The target is ribosomal protein L7Ae/L30e/S12e/Gadd45 from Eubacteriales, possibly a single domain of it.

Target sequence: MMENRIYQMIALCQKARQLVAGEFAAKQAVLEQEAKLVIIAEDASHNTKKLFNDKSGYRNISCKEWGTKEKLGSILGKEPRAVIAIVDENFAKKIDEMISKSQ

Starting binder sequence: EELKKFWREKSFKLAEIFYSFYQEIIKPREKDEKRREELEELVVKLARRSKKGEGLEEAEKFLSSLTSEELKELKEFMENF

Here is the predicted structure of the unmutated complex.
Amino acid sequence: MMENRIYQMIALCQKARQLVAGEFAAKQAVLEQEAKLVIIAEDASHNTKKLFNDKSGYRNISCKEWGTKEKLGSILGKEPRAVIAIVDENFAKKIDEMISKSQ
Amino acid sequence: EELKKFWREKSFKLAEIFYSFYQEIIKPREKDEKRREELEELVVKLARRSKKGEGLEEAEKFLSSLTSEELKELKEFMENF
Repeated sequence: MMENRIYQMIALCQKARQLVAGEFAAKQAVLEQEAKLVIIAEDASHNTKKLFNDKSGYRNISCKEWGTKEKLGSILGKEPRAVIAIVDENFAKKIDEMISKSQ
Repeated sequence: EELKKFWREKSFKLAEIFYSFYQEIIKPREKDEKRREELEELVVKLARRSKKGEGLEEAEKFLSSLTSEELKELKEFMENF
């Protein structure tokens, strides 16, 4: 139930146009300091995890490994996605908090 | 500036609650596709406008679109949310 609510909040975030999905778009959002939270699928490659943890950490952007590529893609109406970046402060804070509590 | 932050956070919280209520309670049992689309659109617009501390009109329309039974369910939902 908590997991479902996290995915639904991500879906709402997408519908409100407050996230970008995919490695290229997410990397750009991190580099430009627009990202407020990065979510990396747990089944993403080691290189992807390292890249985003390093780039986000350098910039003090919260970065969480959570979910799966398939579920992140499907809830967004897209192909599997290894990375998404949330660009709104309120969505980022809430989703980050929910993920932390789900640990 | 502090008041703007307060209203942004409050309207965002309404969007969160209303979207969860819609998804968990209304959507699974509402057979009218047009009603489902209209309710979801109101919450999405509320969410979009919440970043500016706006969305009260969308929230009021969402509440006004609920039946009396749904309003009672929403009250209980909020108490446990």

All structures and outcomes here are computed, and none has been checked by experiment.

## Step 1: F12Q/V44Y/K51L

Against the starting design, the first baseline, F12Q/V44Y/K51L ranks far worse. In the baseline, binder Phe12 lies against target Met9, Asn90, Phe91 and Lys94, binder Val44 meets target Lys15, and binder Lys51 grazes target Gln18 and Asp88. The variant cannot be placed reliably, so its contacts are unknown. Losing an aromatic ring from a partly hydrophobic patch could be costly, but the edits cannot be separated.

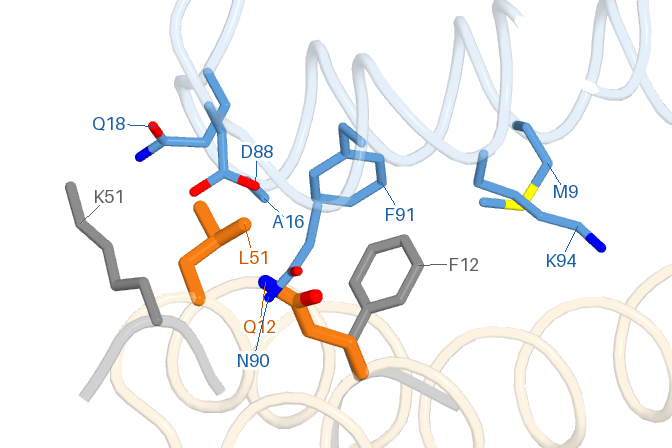
F12Q and K51L overlaid on the baseline pose near target Met9, Gln18, Asp88 and Phe91, with old side chains gray, new ones orange and target residues blue. The close-ups each come from a single predicted structure, whose polar contacts are dashed; the text follows the consensus of the predictions, so the two can differ.

## Step 2: W7M

W7M is superior by the score and becomes the baseline. Neither tryptophan nor methionine at this position in the binder's first helix keeps a steady contact with the target. Elsewhere, binder Arg48 stops resting against target Arg17, though the like charges remain close. The contacts offer no clear explanation for the gain.

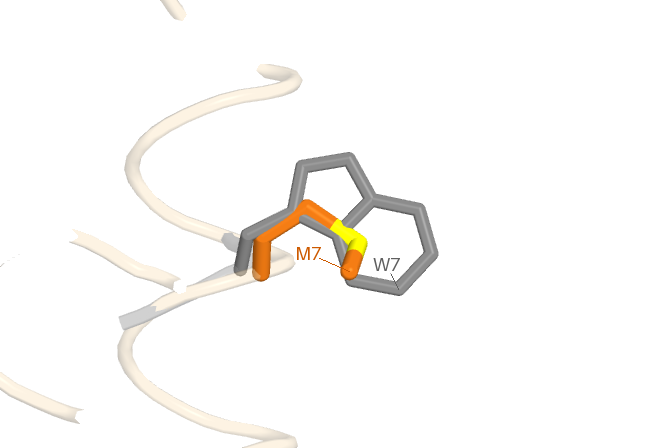
W7M, with no target residue close enough to draw.

## Step 3: A15L

With A15L the modelled interface deteriorates sharply. Binder Ala15 only brushes target Leu12, whereas leucine presses against it. Other contacts appear too: binder Glu16 with target Met98, binder Ser20 with target Arg5, and binder Val43 with target Leu12. More contact is evidently not enough, and the larger side chain may disturb how the first helix sits. Alanine stays.

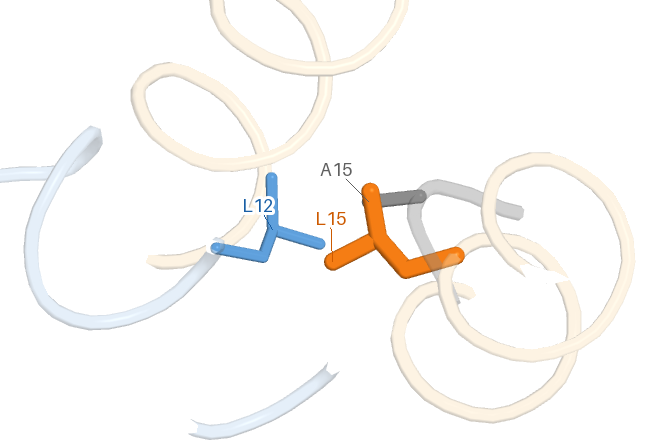
A15L beside target Leu12.

## Step 4: E1N

E1N leaves the ranking essentially unchanged. The binder's N-terminal residue has no lasting contact with the target as either glutamate or asparagine, so its charge appears to matter little. The edit is not kept.

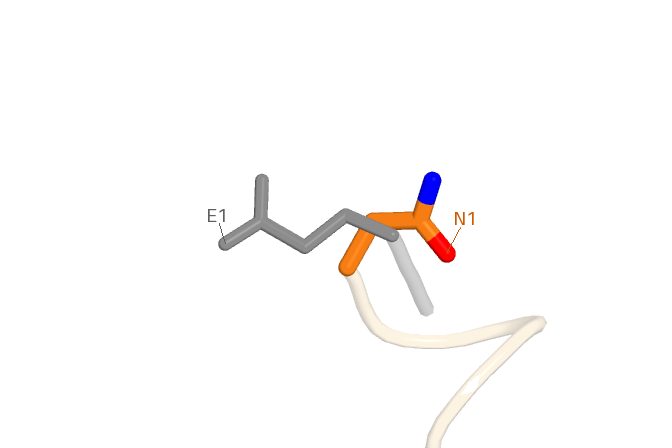
E1N, with no target residue within drawing range.

## Step 5: Q23S/V44W

Q23S/V44W is computed to be strongly unfavorable. In the baseline, binder Gln23 rests on target Gln8, and Val44, in the binder's second helix, on target Lys15. The variant's placement is too uncertain to read contacts from. Serine may be too short to reach and tryptophan too bulky to fit, but either edit could be responsible. Both are dropped.

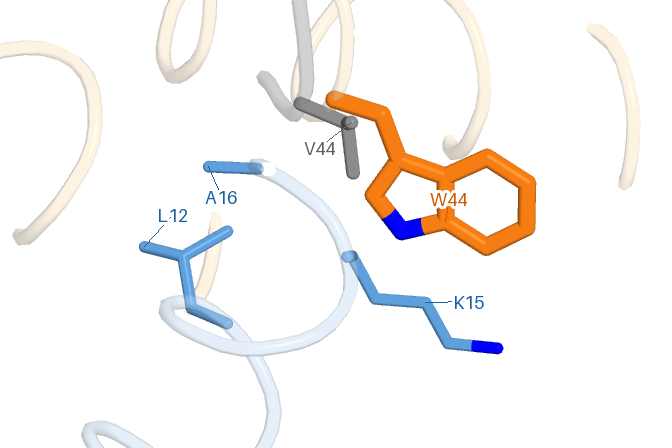
V44W near target Leu12, Lys15 and Ala16.

## Step 6: F12I

F12I alone ranks far below the baseline. Binder Phe12 spans target Met9, Asn90, Phe91 and Lys94, while isoleucine retains only Phe91. Binder Ala47 also comes against target Phe91, without making up the loss. Since isoleucine is hydrophobic too, the site probably needs the reach and flat face of the ring. Phenylalanine stays.

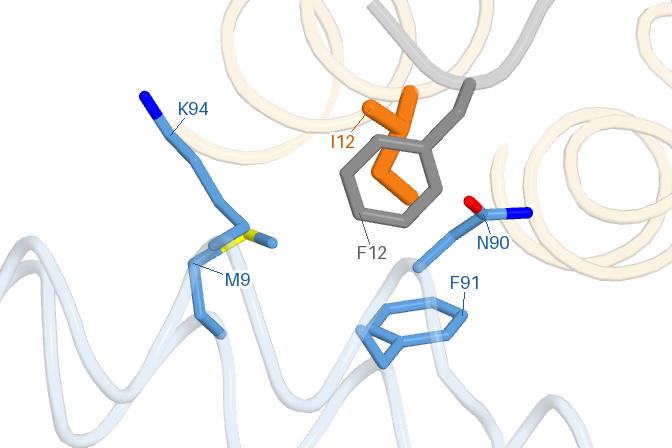
F12I among target Met9, Asn90, Phe91 and Lys94.

## Step 7: E40N/V44F/F77L

The score finds E40N/V44F/F77L greatly inferior. Neutral asparagine gives up the salt bridge from binder Glu40 to target Lys15. Phenylalanine at binder position 44 keeps the Lys15 contact and adds target Leu12, while leucine at 77 loses a faint contact with target Arg5. Binder Gln23 also leaves target Gln8. The lost charge pair and the added bulk are both plausible causes, and the baseline stands.

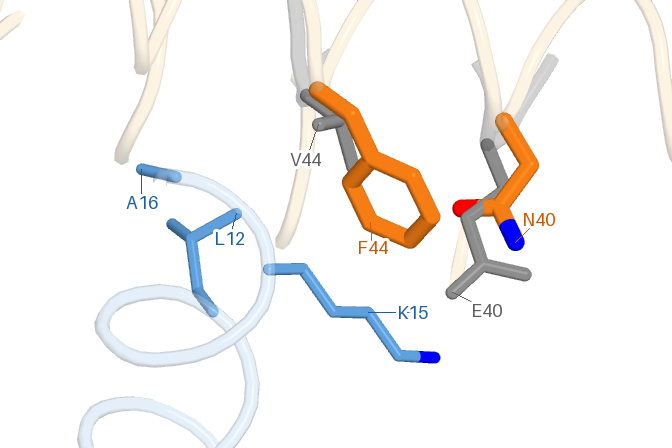
V44F and E40N near target Leu12, Lys15 and Ala16.

## Step 8: Y19F/R48Y/K51H

Y19F/R48Y/K51H ranks much worse. Phenylalanine at binder position 19 keeps tyrosine's contacts with target Gln8 and Leu12 and adds Ala11 and Lys15. Binder Arg48 had hydrogen-bonded to the backbone of target Lys15 and lain against Ala16; tyrosine there merely skims target Gln18. Histidine at binder position 51 meets target Asn90 in place of Gln18 and Asp88. The lost backbone bond is a reasonable suspect, though it is not isolated. Nothing carries forward.

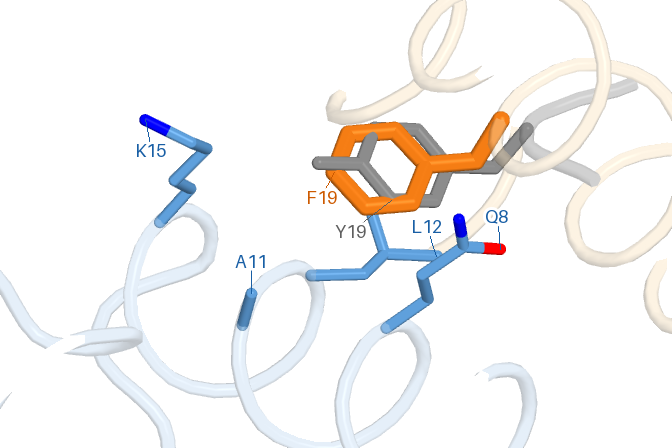
Y19F beside target Gln8, Ala11, Leu12 and Lys15.

## Step 9: R8S/L56F

The modelled interface improves with R8S/L56F, and both edits enter the baseline. Binder Arg8 made only glancing contact with target Asn90, whereas serine hydrogen-bonds to it, as suits a small hydroxyl next to an amide. Position 56, in the binder's third helix, has no steady target contact before or after. The new bond is the visible change, but an indirect contribution from Phe56 cannot be excluded.

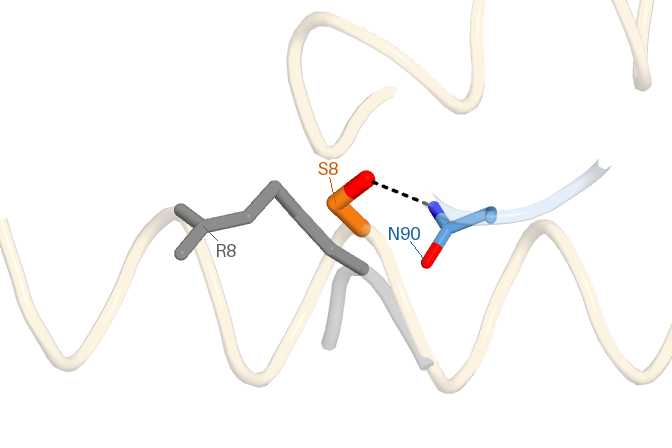
R8S beside target Asn90.

## Step 10: A47H/K51E

A47H/K51E is far inferior by the score and is discarded. In the current baseline, binder Ala47 sits against target Leu12, and binder Lys51 hydrogen-bonds to target Gln18. The variant has no dependable binding geometry. Histidine could crowd the space that a methyl group fills, and glutamate could be repelled by target Asp88, but both ideas are inferences.

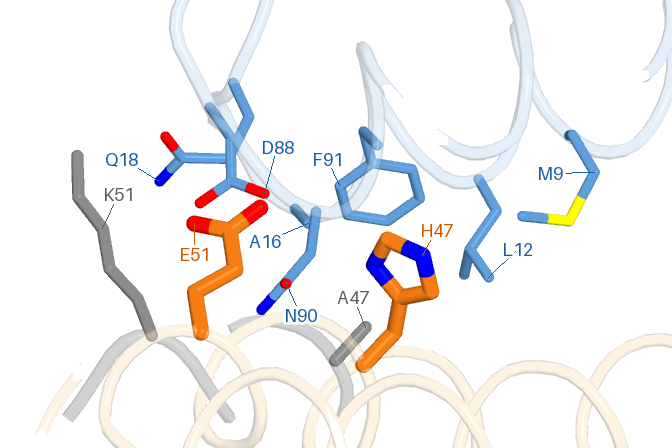
A47H and K51E overlaid on the baseline pose near target Leu12, Gln18, Asp88 and Phe91.

## Step 11: Y19E

The modelled interface deteriorates greatly with Y19E. Binder Tyr19 covers target Gln8 and Leu12; glutamate holds no steady contact, and the binder shifts on the target. A shorter, charged side chain is a poor partner for leucine, and the shift suggests that the ring helps set the binder's position. Tyrosine stays.

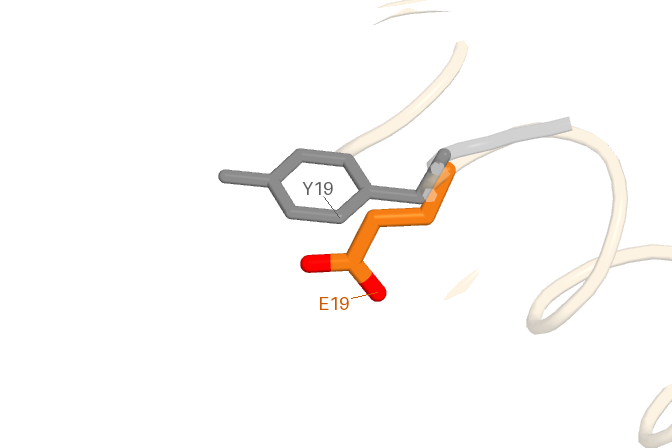
Y19E with the old binder overlaid on the new pose and no target residue close enough to draw.

## Step 12: V43I

V43I ranks about level with the baseline. Binder Val43 only just reaches target Leu12, and isoleucine makes no consistent contact. This marginal position seems to accept either branched side chain. The baseline is unchanged.

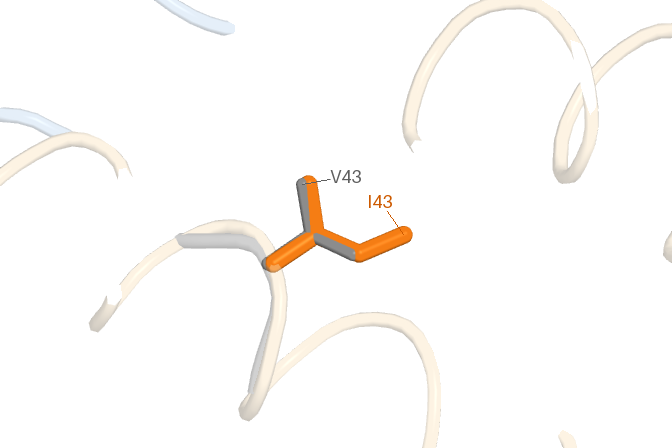
V43I, with no target residue near enough to show.

## Step 13: S20L/V43I/S68E

S20L/V43I/S68E is computed to be favorable, and all three edits join the baseline. Binder Ser20 had no steady partner, but leucine lies against target Arg5 and Met9, where it can cover methionine and the aliphatic part of arginine. Binder Ile43 grazes target Leu12 as valine did, and position 68 stays clear of the target. Binder Phe12 loses target Met9, and binder Phe81 loses target Arg5. Leu20 is the likeliest contributor, since V43I alone was neutral, but it is not separated from S68E.

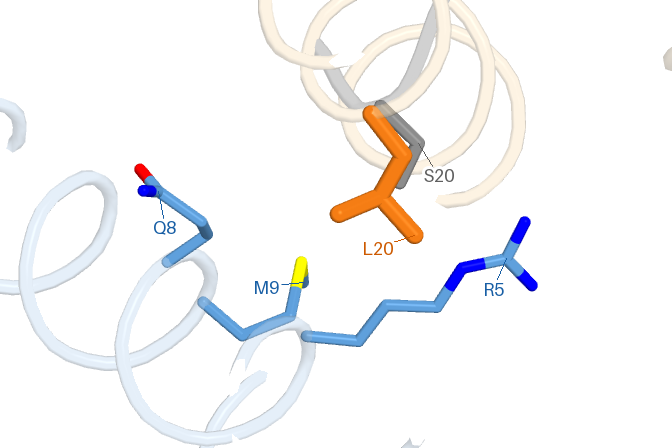
S20L beside target Arg5, Gln8 and Met9.

## Step 14: K51R

K51R makes no appreciable difference to the score. Arginine keeps the hydrogen bond from binder Lys51 to target Gln18 and adds a salt bridge to target Asp88. Charge pairs at an interface's edge often gain little because they compete with water, which may apply here. Lysine is retained.

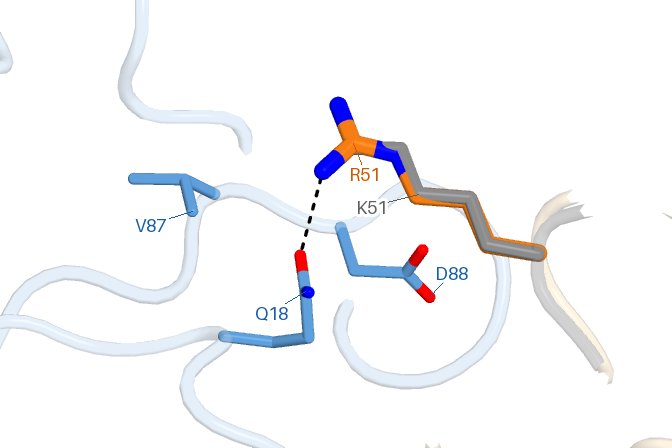
K51R near target Gln18, Val87 and Asp88.

## Step 15: L20M

The ranking holds steady with L20M. Methionine keeps the contacts of binder Leu20 with target Arg5 and Met9 and adds Gln8. Binder Phe12 regains target Met9, and binder Phe81 regains target Arg5. Either medium-sized hydrophobic side chain appears adequate, and the extra contacts bring no predicted advantage. Leucine remains.

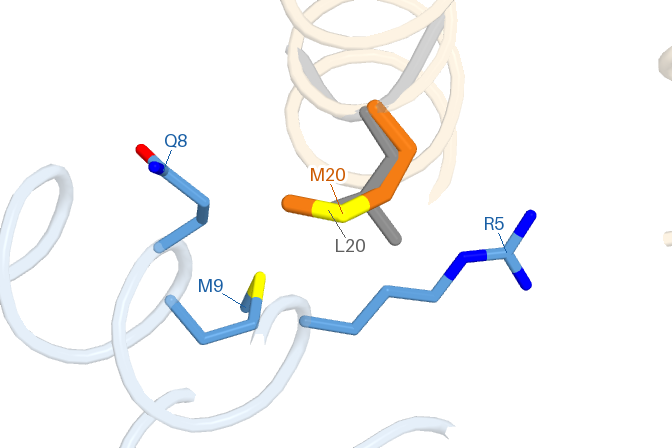
L20M beside target Arg5, Gln8 and Met9.

## Step 16: Y19S/L20Y/R48F

Y19S/L20Y/R48F ranks far worse and is dropped. Serine at binder position 19 loses target Gln8 and scarcely reaches Leu12, while tyrosine at 20 preserves the contacts with target Arg5 and Met9. Phenylalanine at binder position 48 lies against target Ala16 and Arg17, removing the like-charge pairing but also the hydrogen bond to the Lys15 backbone. Binder Lys51 loses its bond to target Gln18, although binder Phe12 recovers target Met9. The losses at 19 and 48 echo steps 11 and 8 and probably outweigh the gains.

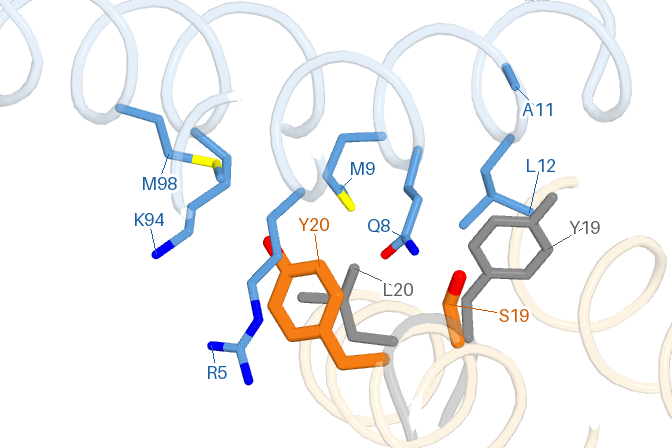
L20Y and Y19S near target Arg5, Gln8, Met9 and Leu12.

## Step 17: E16Q/Y19M/A47S

E16Q/Y19M/A47S is computed to be highly unfavorable, so the baseline stands. Binder Glu16 normally lies against target Met9 and Lys94 and forms a salt bridge with the lysine, while binder Tyr19 and Ala47 both meet target Leu12. The prediction does not settle on a placement for the variant. Losing the charge, losing the ring and putting a hydroxyl beside leucine could each contribute.

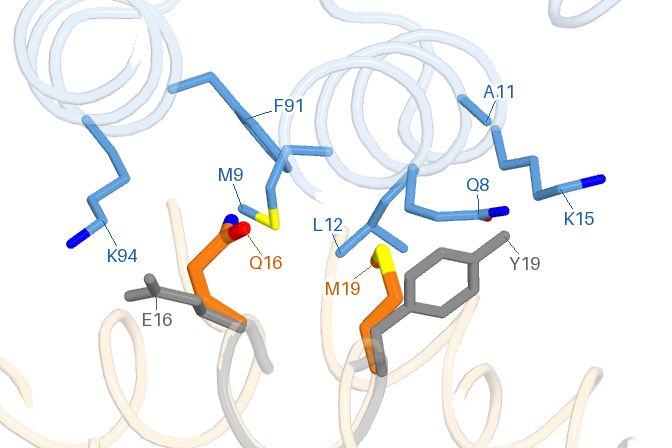
Y19M and E16Q overlaid on the baseline pose near target Gln8, Met9, Leu12 and Lys94.

## Step 18: A15F/E16M/K51T

With A15F/E16M/K51T the modelled interface deteriorates severely. Phenylalanine at binder position 15 reaches target Leu12 and Phe91. Methionine at 16 still meets target Met9 and Lys94 but cannot form the salt bridge. Threonine at 51 trades the hydrogen bond to target Gln18 for packing against Gln18, Asp88 and Phe91. Binder Tyr19 moves from target Gln8 to Met9, binder Leu20 leaves target Arg5, and binder Lys13 is no longer near target Lys94. As in step 3, bulk at 15 may reseat the helix, though the lost polar bonds could also matter. No edit is kept.

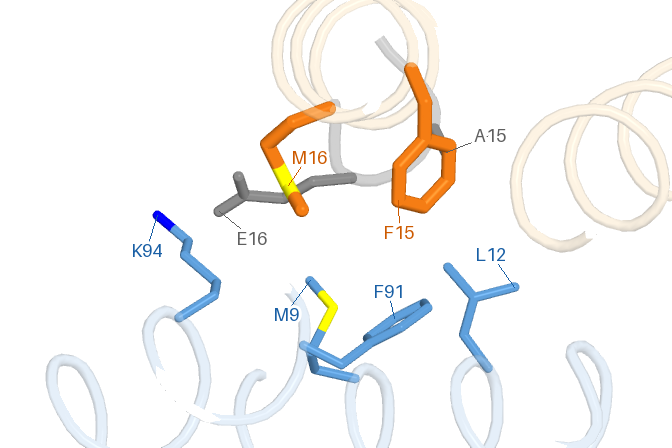
E16M and A15F near target Met9, Leu12, Phe91 and Lys94.

## Step 19: F12Q/A15F/Y19S

F12Q/A15F/Y19S is far inferior to the baseline by the score and is set aside. It removes the binder's Phe12 ring from target Asn90, Phe91 and Lys94 and its Tyr19 ring from target Gln8 and Leu12, while enlarging Ala15. No trustworthy arrangement emerges. Each position has already fared badly under a single substitution, so all three edits may contribute.

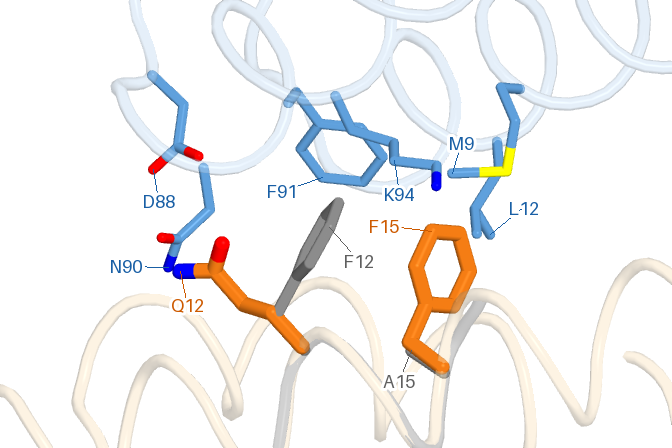
F12Q and A15F overlaid on the baseline pose near target Leu12, Asn90, Phe91 and Lys94.

## The resulting design

The best design is the baseline from step 13, carrying W7M/R8S/S20L/V43I/L56F/S68E. It ranks far better than the start, and its interface is predicted with confidence.

Final binder sequence: EELKKFMSEKSFKLAEIFYLFYQEIIKPREKDEKRREELEELIVKLARRSKKGEGFEEAEKFLSSLTEEELKELKEFMENF

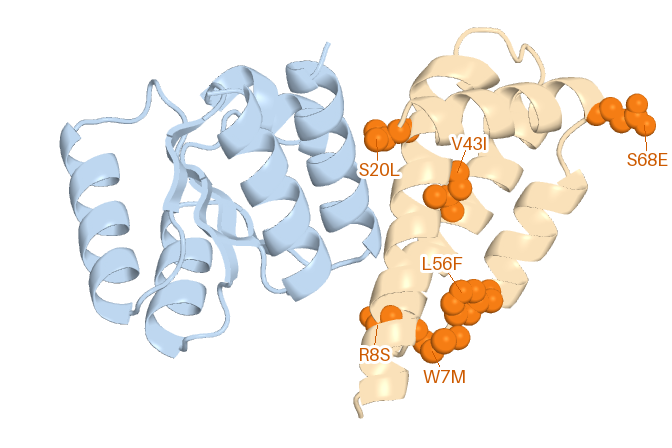
The whole final complex, with the target pale blue, the binder pale orange and side chains that differ from the start as orange spheres.

## What this target wants

The predictions favor a binder whose first two helices cover the target surface around Met9, Leu12 and Phe91. The clearest preferences, each backed by a single edit, are in the first helix: phenylalanine at 12 against target Asn90, Phe91 and Lys94, a small alanine at 15, and tyrosine at 19 over target Gln8 and Leu12. Leucine and methionine serve about equally at binder position 20, against target Arg5 and Met9. Serine at binder position 8, bonded to target Asn90, belongs to a favorable pair of edits. Small side chains at binder positions 44 and 47, facing target Lys15 and Leu12 respectively, also appear preferable, though these were changed only in combinations.

Around this core, the best model pairs binder Glu16, Glu24 and Glu40 with target Lys94, Arg5 and Lys15, and rests binder Gln23 on target Gln8. Binder Arg48 bonds to the backbone of target Lys15, and lysine or arginine at binder position 51 bonds to target Gln18. The individual worth of these contacts is not isolated.

The predictions argue against replacing the rings at binder positions 12 and 19 with smaller or polar side chains, enlarging position 15 and, less certainly, crowding 44 or 47 or trading polar bonds for hydrophobic contact. Additional contacts alone are a poor guide to predicted binding, and an edit with no steady target contact, such as W7M, can still improve the ranking.